The target is a bacterial nicotinamidase.

Target sequence: MEKSKLLLIIDPQIDFISGSLPVPHAAEAMSGLAEYVEKHGKNYAAIVATTDWPPYHHCSFAAEGGPWPLHCVQNSVGATIPDRLLAACNKAGAPFTVLRKGNSAHREEYSIMQNAPSATTLDGIIRSSGITDIHLCGLAGNICVLNTLKDMVATYGRNLFTLLPAYSPSLDDGSELRHYIEANGIRTL

Starting minibinder sequence: QPISEEELVRKAERFQSRPARELAREFGLSPRTIERYKRLFRHPRRLSGPARAAAIWFFRRFGAALD

Backbone model:
Amino acid sequence: MEKSKLLLIIDPQIDFISGSLPVPHAAEAMSGLAEYVEKHGKNYAAIVATTDWPPYHHCSFAAEGGPWPLHCVQNSVGATIPDRLLAACNKAGAPFTVLRKGNSAHREEYSIMQNAPSATTLDGIIRSSGITDIHLCGLAGNICVLNTLKDMVATYGRNLFTLLPAYSPSLDDGSELRHYIEANGIRTL
Amino acid sequence: QPISEEELVRKAERFQSRPARELAREFGLSPRTIERYKRLFRHPRRLSGPARAAAIWFFRRFGAALD
């Protein structure tokens, strides 16, 4: 049987786990995700991770008038993906691609679909691999995960998606993501 | 640890009601930074999208001073 699932991991980066902008429970969720990929990664036709990749003077940062502390700055430790998760993704046997967003100083991109080069590459992976089910997770559930899900549902239709709640912790109590999932009939695992 | 909707609104309302100079001192931020956050959070009962997400992070980080 030909594999047809994509694992899409949103912004699994140190600054969102233990660094400058920590998401509650992110360490446990990303450790659990690494174990999940160690066990089930072979069942995916492709694995994709996204990364927030801002320059130091990004418009979203407080010094530039935005709402956020410095986080995930290009070429910083805070921008890196944890070693265990990277190792699991590289050992899974499927092509593993890392995409970037937020890399222009004057544009905030909460959704990977708002970054035109990354959206084009992701679309190519989806179409060329015959993807029929996108398993979505990452950080934060109510921000980049939710915004990416909304944009991708608008482009591809809701039936393409399965949200992994255990690996999608939120800055809020989880209700914003849960409400969207329920209102739009998005599958969960 | 997650902030409830009621707690978010309460902290945002208290934040808006206090002088920026006092908040700056208590939060260890500049008055200019406080004024930017006051502008971002100016409608506590209608926070949505990125402004709501930022408020959740901000009040988790600094909001003990507003209890």
């Amino acid at each position: 049987m030909e594999k047809s699932k994509l694992l899409l991991i949103i912004d699994p980066q140190i600054d969102f786990i233990s660094g400058s902008l920590p998401v509650p429970h992110a360490a446990e969720a990303m450790s659990g995700l690494a174990e999940y990929v160690e066990k089930h990664g072979k069942n995916y036709a492709a694995i994709v991770a996204t990364t927030d990749w801002p320059p130091y003077h990004h418009c979203s940062f407080a010094a530039e008038g935005g709402p956020w502390p410095l986080h995930c700055v290009q070429n910083s430790v805070g921008a890196t993906i944890p070693d265990r998760l990277l190792a699991a993704c590289n050992k899974a046997g499927a092509p593993f691609t890392v995409l970037r967003k937020g890399n222009s100083a004057h544009r905030e991109e909460y959704s990977i679909m708002q970054n035109a080069p990354s959206a084009t590459t992701l679309d190519g992976i989806i179409r060329s691999s015959g993807i029929t089910d996108i398993h979505l997770c990452g950080l934060a559930g109510n921000i980049c995960v939710l915004n990416t899900l909304k944009d991708m549902v608008a482009t591809y239709g809701r039936n393409l998606f399965t949200l992994l709640p255990a690996y999608s912790p939120s800055l809020d109590d989880g209700s914003e993501l849960r409400h969207y999932i329920e209102a739009n009939g998005i599958r969960t695992l | 640890q997650p902030i409830s909707e009621e707690e978010l609104v309460r902290k945002a309302e208290r934040f808006q009601s206090r002088p920026a100079r006092e908040l700056a001192r208590e939060f260890g931020l500049s008055p200019r930074t406080i004024e930017r956050y006051k502008r971002l959070f100016r409608h506590p009962r209608r926070l949505s999208g990125p402004a709501r997400a930022a408020a959740i992070w901000f009040f988790r980080r600094f909001g003990a001073a507003l209890d």

All structures here, and all judgments of whether an edit strengthens, weakens or preserves binding, are computed rather than measured.

Is Y37F predicted to make the starting design a weaker binder?

Result: Yes, far weaker. In the binder's third helix, Tyr37 rests against the target's Pro67 and hydrogen-bonds to its backbone. Phenylalanine keeps the ring but lacks the hydroxyl, and the variant cannot be placed reliably on the target. That hydrogen bond probably helps anchor the binder.

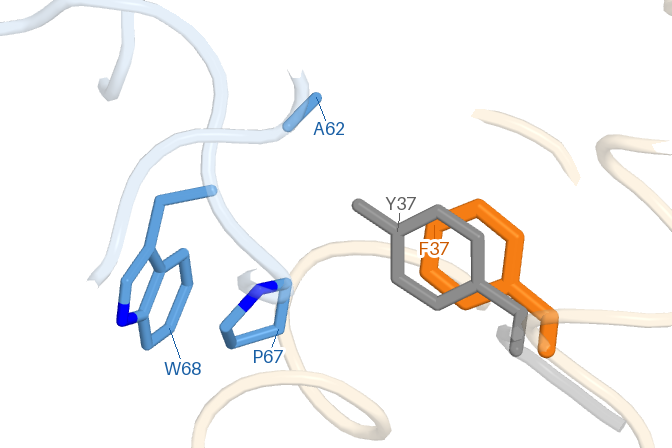
Y37F beside the target's Ala62, Pro67 and Trp68, with the old side chain gray, the new one orange and target residues blue. The close-ups each come from a single predicted structure, whose polar contacts are dashed; the text follows the consensus of the predictions, so the two can differ.

Put plainly, is R60G expected to help or harm binding?

Result: Neither, really. Arg60, in the binder's fourth helix, lies against the target's Pro24. Glycine gives up that contact, while the binder's Pro2 now meets Pro24, which may compensate. The starting design is kept.

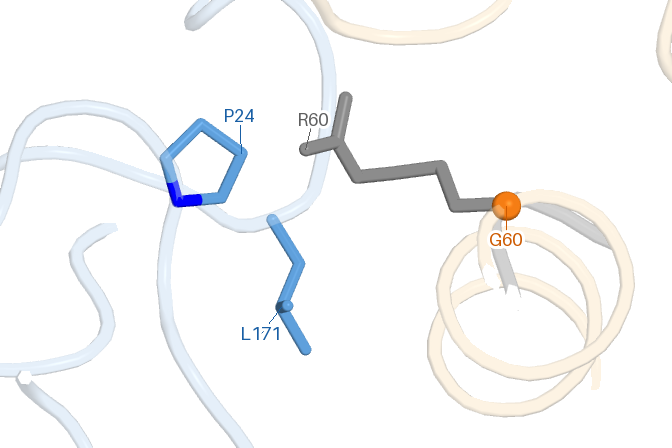
R60G with the target's Pro24 and Leu171.

Is the Y37E variant predicted to bind better than, worse than or the same as the best design so far?

Result: Far worse, with no dependable binding arrangement. Glutamate has no ring to lay against the target's Pro67. Proline's backbone can only accept a hydrogen bond, and a charged carboxylate cannot donate one, so both of tyrosine's roles are probably lost.

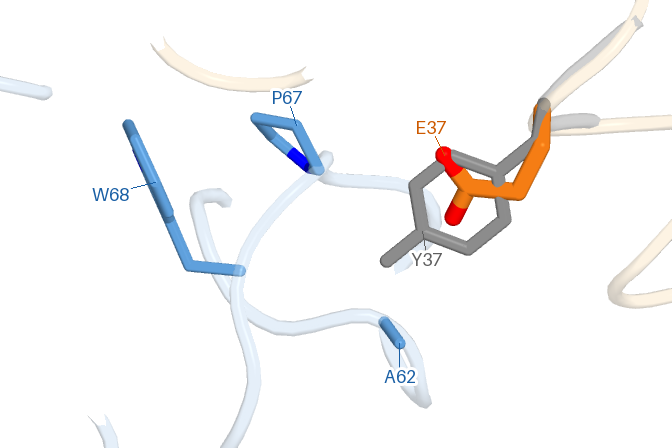
Y37E, laid onto the earlier design's pose, with the target's Ala62, Pro67 and Trp68.

What is the computed verdict on R52Y?

Result: Detrimental. Arg52, in the binder's fourth helix, forms salt bridges with the target's Asp172 and Glu176. With tyrosine, the binder's placement becomes uncertain. A neutral ring may suit this acidic patch less well than a flexible, positive side chain.

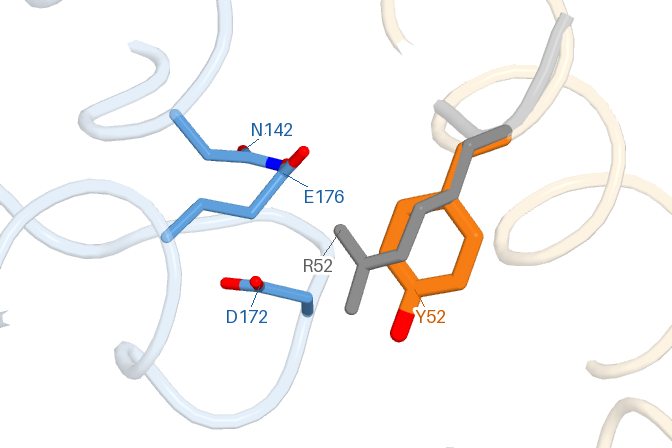
R52Y with the target's Asn142, Asp172 and Glu176.

How is the A54M variant predicted to bind compared with the best design so far?

Result: More weakly. Ala54, also in the fourth helix, tucks against the target's Pro67 and Trp68. The methionine variant has no trustworthy modelled position. A space that fits a methyl group may be too shallow for a long side chain, even a hydrophobic one.

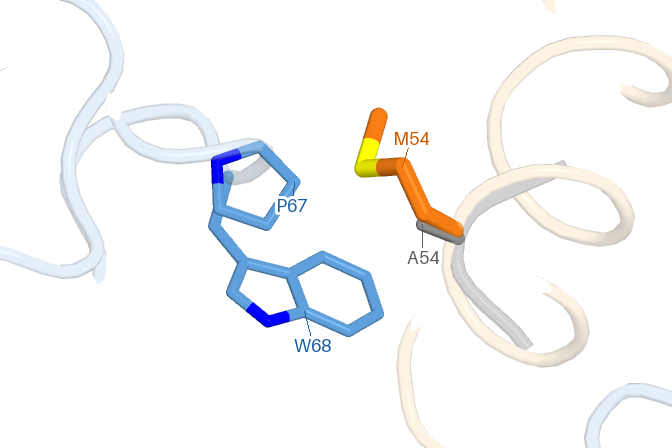
A54M with the target's Pro67 and Trp68.

Would R52E be expected to make the binder better?

Result: Probably not; it looks worse. The replacement puts a negative charge where arginine pairs with the target's Asp172 and Glu176. Repulsion is a plausible cause, although the modelled complex is too uncertain to show it.

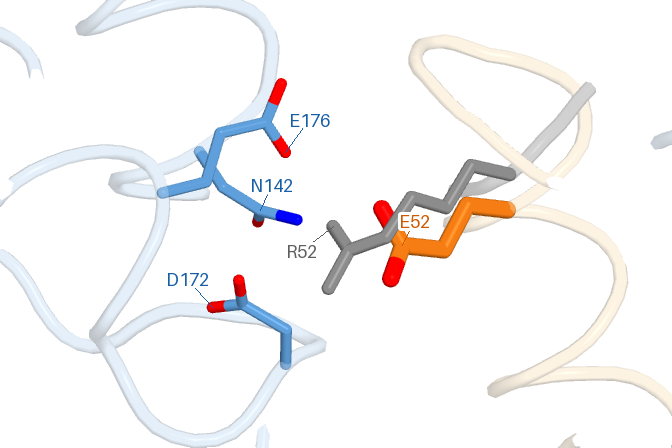
R52E with the target's Asn142, Asp172 and Glu176.

Does R52V/A54M weaken predicted binding?

Result: Yes, greatly, and no reliable complex emerges. Valine cannot pair with the target's Asp172 and Glu176, and methionine again adds bulk beside its Pro67 and Trp68. A54M alone does less damage, which suggests that losing arginine adds to the harm.

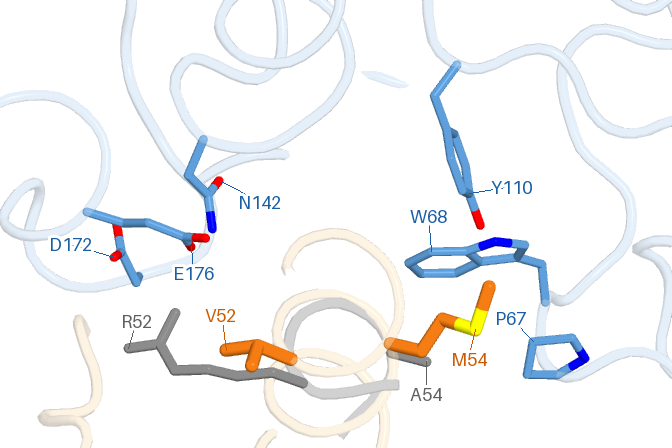
R52V/A54M with target residues including Pro67, Trp68, Asp172 and Glu176.

Is P50V predicted to help or harm binding?

Result: It helps. Pro50, in the binder's fourth helix, touches the target's Tyr110. Valine keeps that contact and also reaches the target's Pro67, so its branched, nonpolar side chain seems to cover this surface more fully. This variant becomes the best design so far.

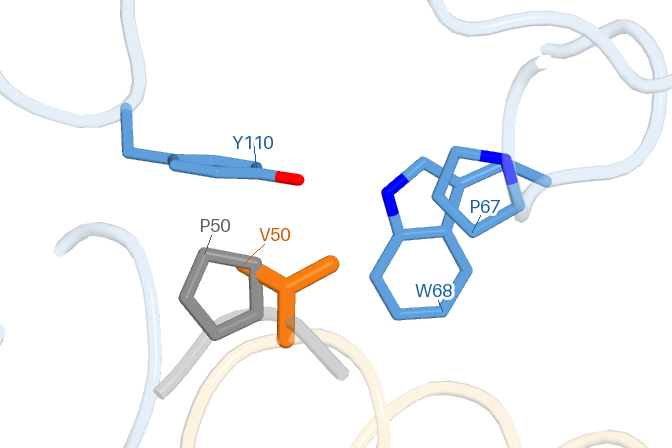
P50V with the target's Pro67, Trp68 and Tyr110.

Is the R36L variant better, worse or the same for predicted binding?

Result: Better. Arg36, in the binder's third helix, hydrogen-bonds to the backbone of the target's Ala62 and leans on its Gly65. Leucine gives up the bond but nestles against both residues. Nonpolar coverage of this exposed loop appears to be worth more than arginine's hydrogen bond. R36L is carried forward with P50V.

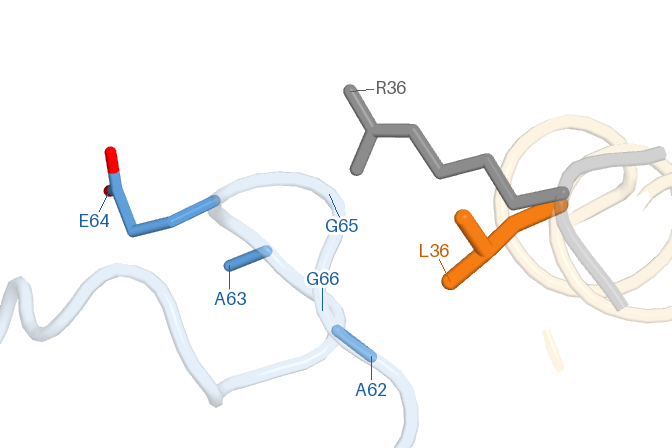
R36L with the target loop from Ala62 to Gly66.

What verdict do the predictions give on R52N/A54V?

Result: Strongly detrimental. Asn52 only grazes the target's Asp172, in place of arginine's salt bridges. Val54 touches the target's Pro67 and Trp68, where alanine in the best design so far meets only Trp68.

Elsewhere, the binder's Ile56 gains contact with the target's Leu171, but Leu36, Val50 and Ala53 lose the target's Ala62, Pro67 and Trp68, respectively. Extra bulk may be shifting the binder, though the effects of the two replacements cannot be separated.

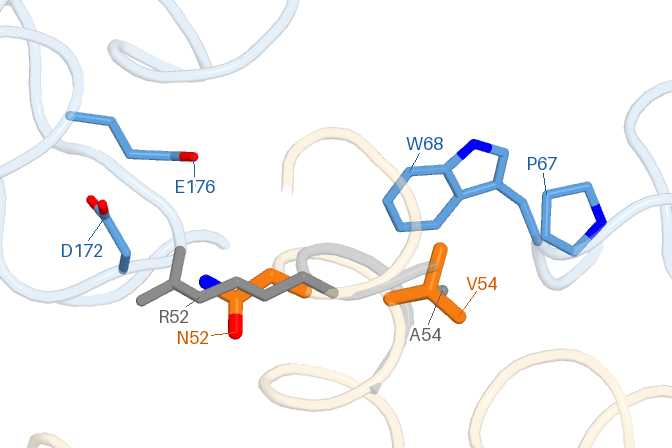
R52N/A54V with the target's Pro67, Trp68, Asp172 and Glu176.

How does the modelled binding of A54L/R60K compare with that of the best design so far?

Result: It is much weaker, and the binder has no convincing placement. Leucine enlarges the side chain facing the target's Trp68, while lysine preserves the positive charge beside its Pro24. Since position 60 tolerates glycine and position 54 fares poorly with methionine, crowding by leucine is the likelier cause, but neither replacement is tested alone.

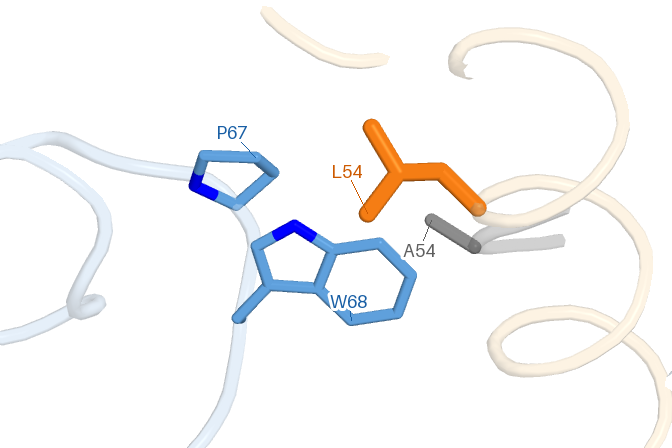
A54L with the target's Pro67 and Trp68.

Would I56T improve the binder in the predictions?

Result: Probably not; it looks about the same. Ile56, in the binder's fourth helix, sits against the target's Asp172. The smaller, more polar threonine just brushes Leu171 and Asp172, suggesting that close packing here contributes little. Isoleucine stays.

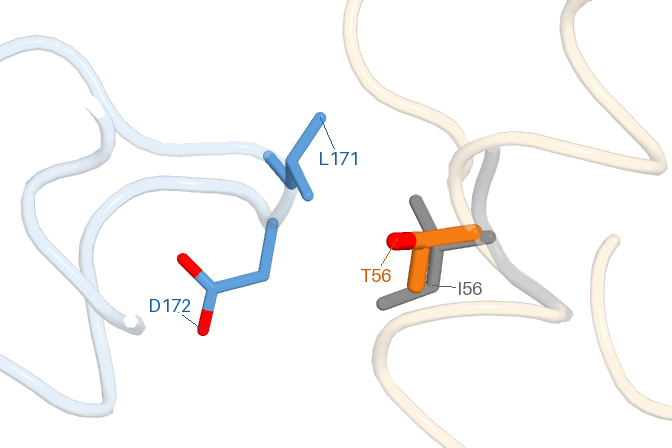
I56T with the target's Leu171 and Asp172.

Does L40K make this a weaker binder in the model?

Result: No, binding is essentially unchanged. Leu40, in the binder's third helix, rests on the target's Pro67. Lysine retains that contact, adds Gly66 and hydrogen-bonds to the backbone of Gly65, while the binder's Tyr37 gains the target's Ala62.

However, the binder's Val50 loses the target's Pro67, and Arg52 loses its salt bridges. Gains and losses may cancel, and leucine is kept.

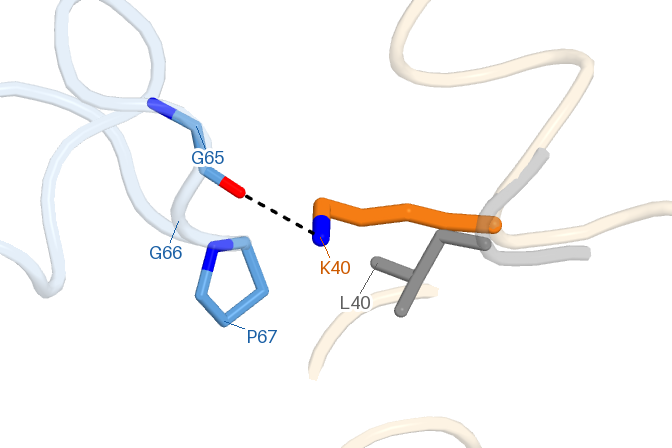
L40K with the target's Gly65, Gly66 and Pro67.

In plain terms, does L36A help or harm predicted binding?

Result: It harms. Leucine covers the target's Ala62 and Gly65, whereas alanine makes no lasting contact. The binder's Tyr37 picks up Ala62, apparently without making up the loss. Position 36 seems to need reach as well as nonpolar character, so leucine remains.

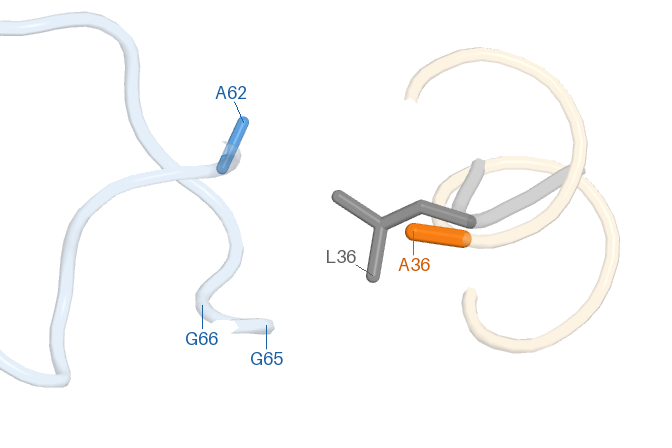
L36A with the target's Ala62, Gly65 and Gly66.

Is the E35R/A53S variant expected to bind better than, worse than or the same as the best design so far?

Result: Better. Position 35, in the binder's third helix, has no persistent target contact as either glutamate or arginine. In the fourth helix, Ala53 lies against the target's Trp68 and Ile143, and serine trades that packing for a hydrogen bond to its Asn142. The binder's Tyr37 also gains the target's Ala62.

Arg52 loses its salt bridges, so those pairings are apparently dispensable in this setting. The new hydrogen bond could explain the gain, but so could a longer-range effect of the charge reversal at position 35. Both replacements are carried forward.

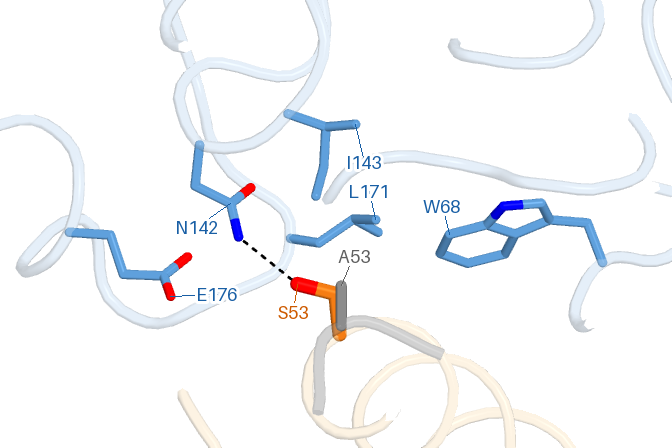
A53S with target residues including Trp68, Asn142 and Ile143.

What is the computed verdict on Y37F in this updated design?

Result: Strongly detrimental. Phenylalanine still sits on the target's Pro67, but loses tyrosine's hydrogen bond to that residue's backbone and its contact with Ala62. Since the ring remains in contact, the hydroxyl again looks like the decisive feature. Tyrosine is retained.

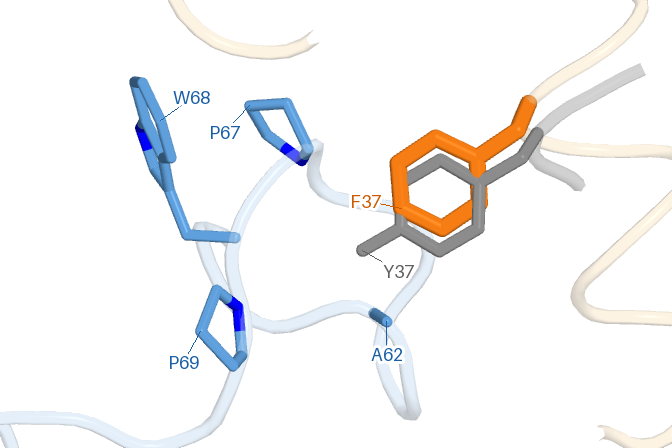
Y37F with the target's Ala62, Pro67, Trp68 and Pro69.

The best design overall carries E35R/R36L/P50V/A53S. It is predicted to bind far better than the starting design, and its interface is modelled with confidence.

Final sequence: QPISEEELVRKAERFQSRPARELAREFGLSPRTIRLYKRLFRHPRRLSGVARSAAIWFFRRFGAALD

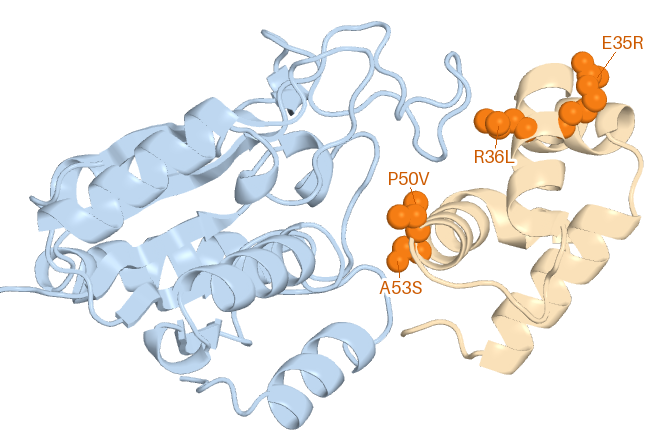
The whole final complex, with the target pale blue, the binder pale orange and the side chains that differ from the start as orange spheres.

The predictions favor a binder that fits closely around the target loop from Ala62 to Pro69. Binder position 37 needs tyrosine, with its ring on the target's Pro67 and its hydroxyl available to that backbone. Position 36 favors a nonpolar side chain long enough to cover the target's Ala62 and Gly65, such as leucine. Valine suits position 50, where it finally touches the target's Pro67, Trp68 and Tyr110. Position 54 is best kept as alanine against the target's Trp68.

Serine at binder position 53, bonded to the target's Asn142, is favored together with arginine at 35, though their separate contributions are unknown. Arginine is also the safest choice at 52, even though its salt bridges are absent from the final model. Positions 40, 56 and 60 tolerate the single replacements tried. The binder's Trp57 meets the target's Leu21 and Pro69, its Arg32 bonds to the backbone of Ala63, and its Pro2 touches Asp173, but their importance is untested.

The changes to avoid, according to the predictions, are removing the hydroxyl at binder position 37, shortening 36 to alanine, adding bulk at 54, and placing an acidic or aromatic side chain at 52.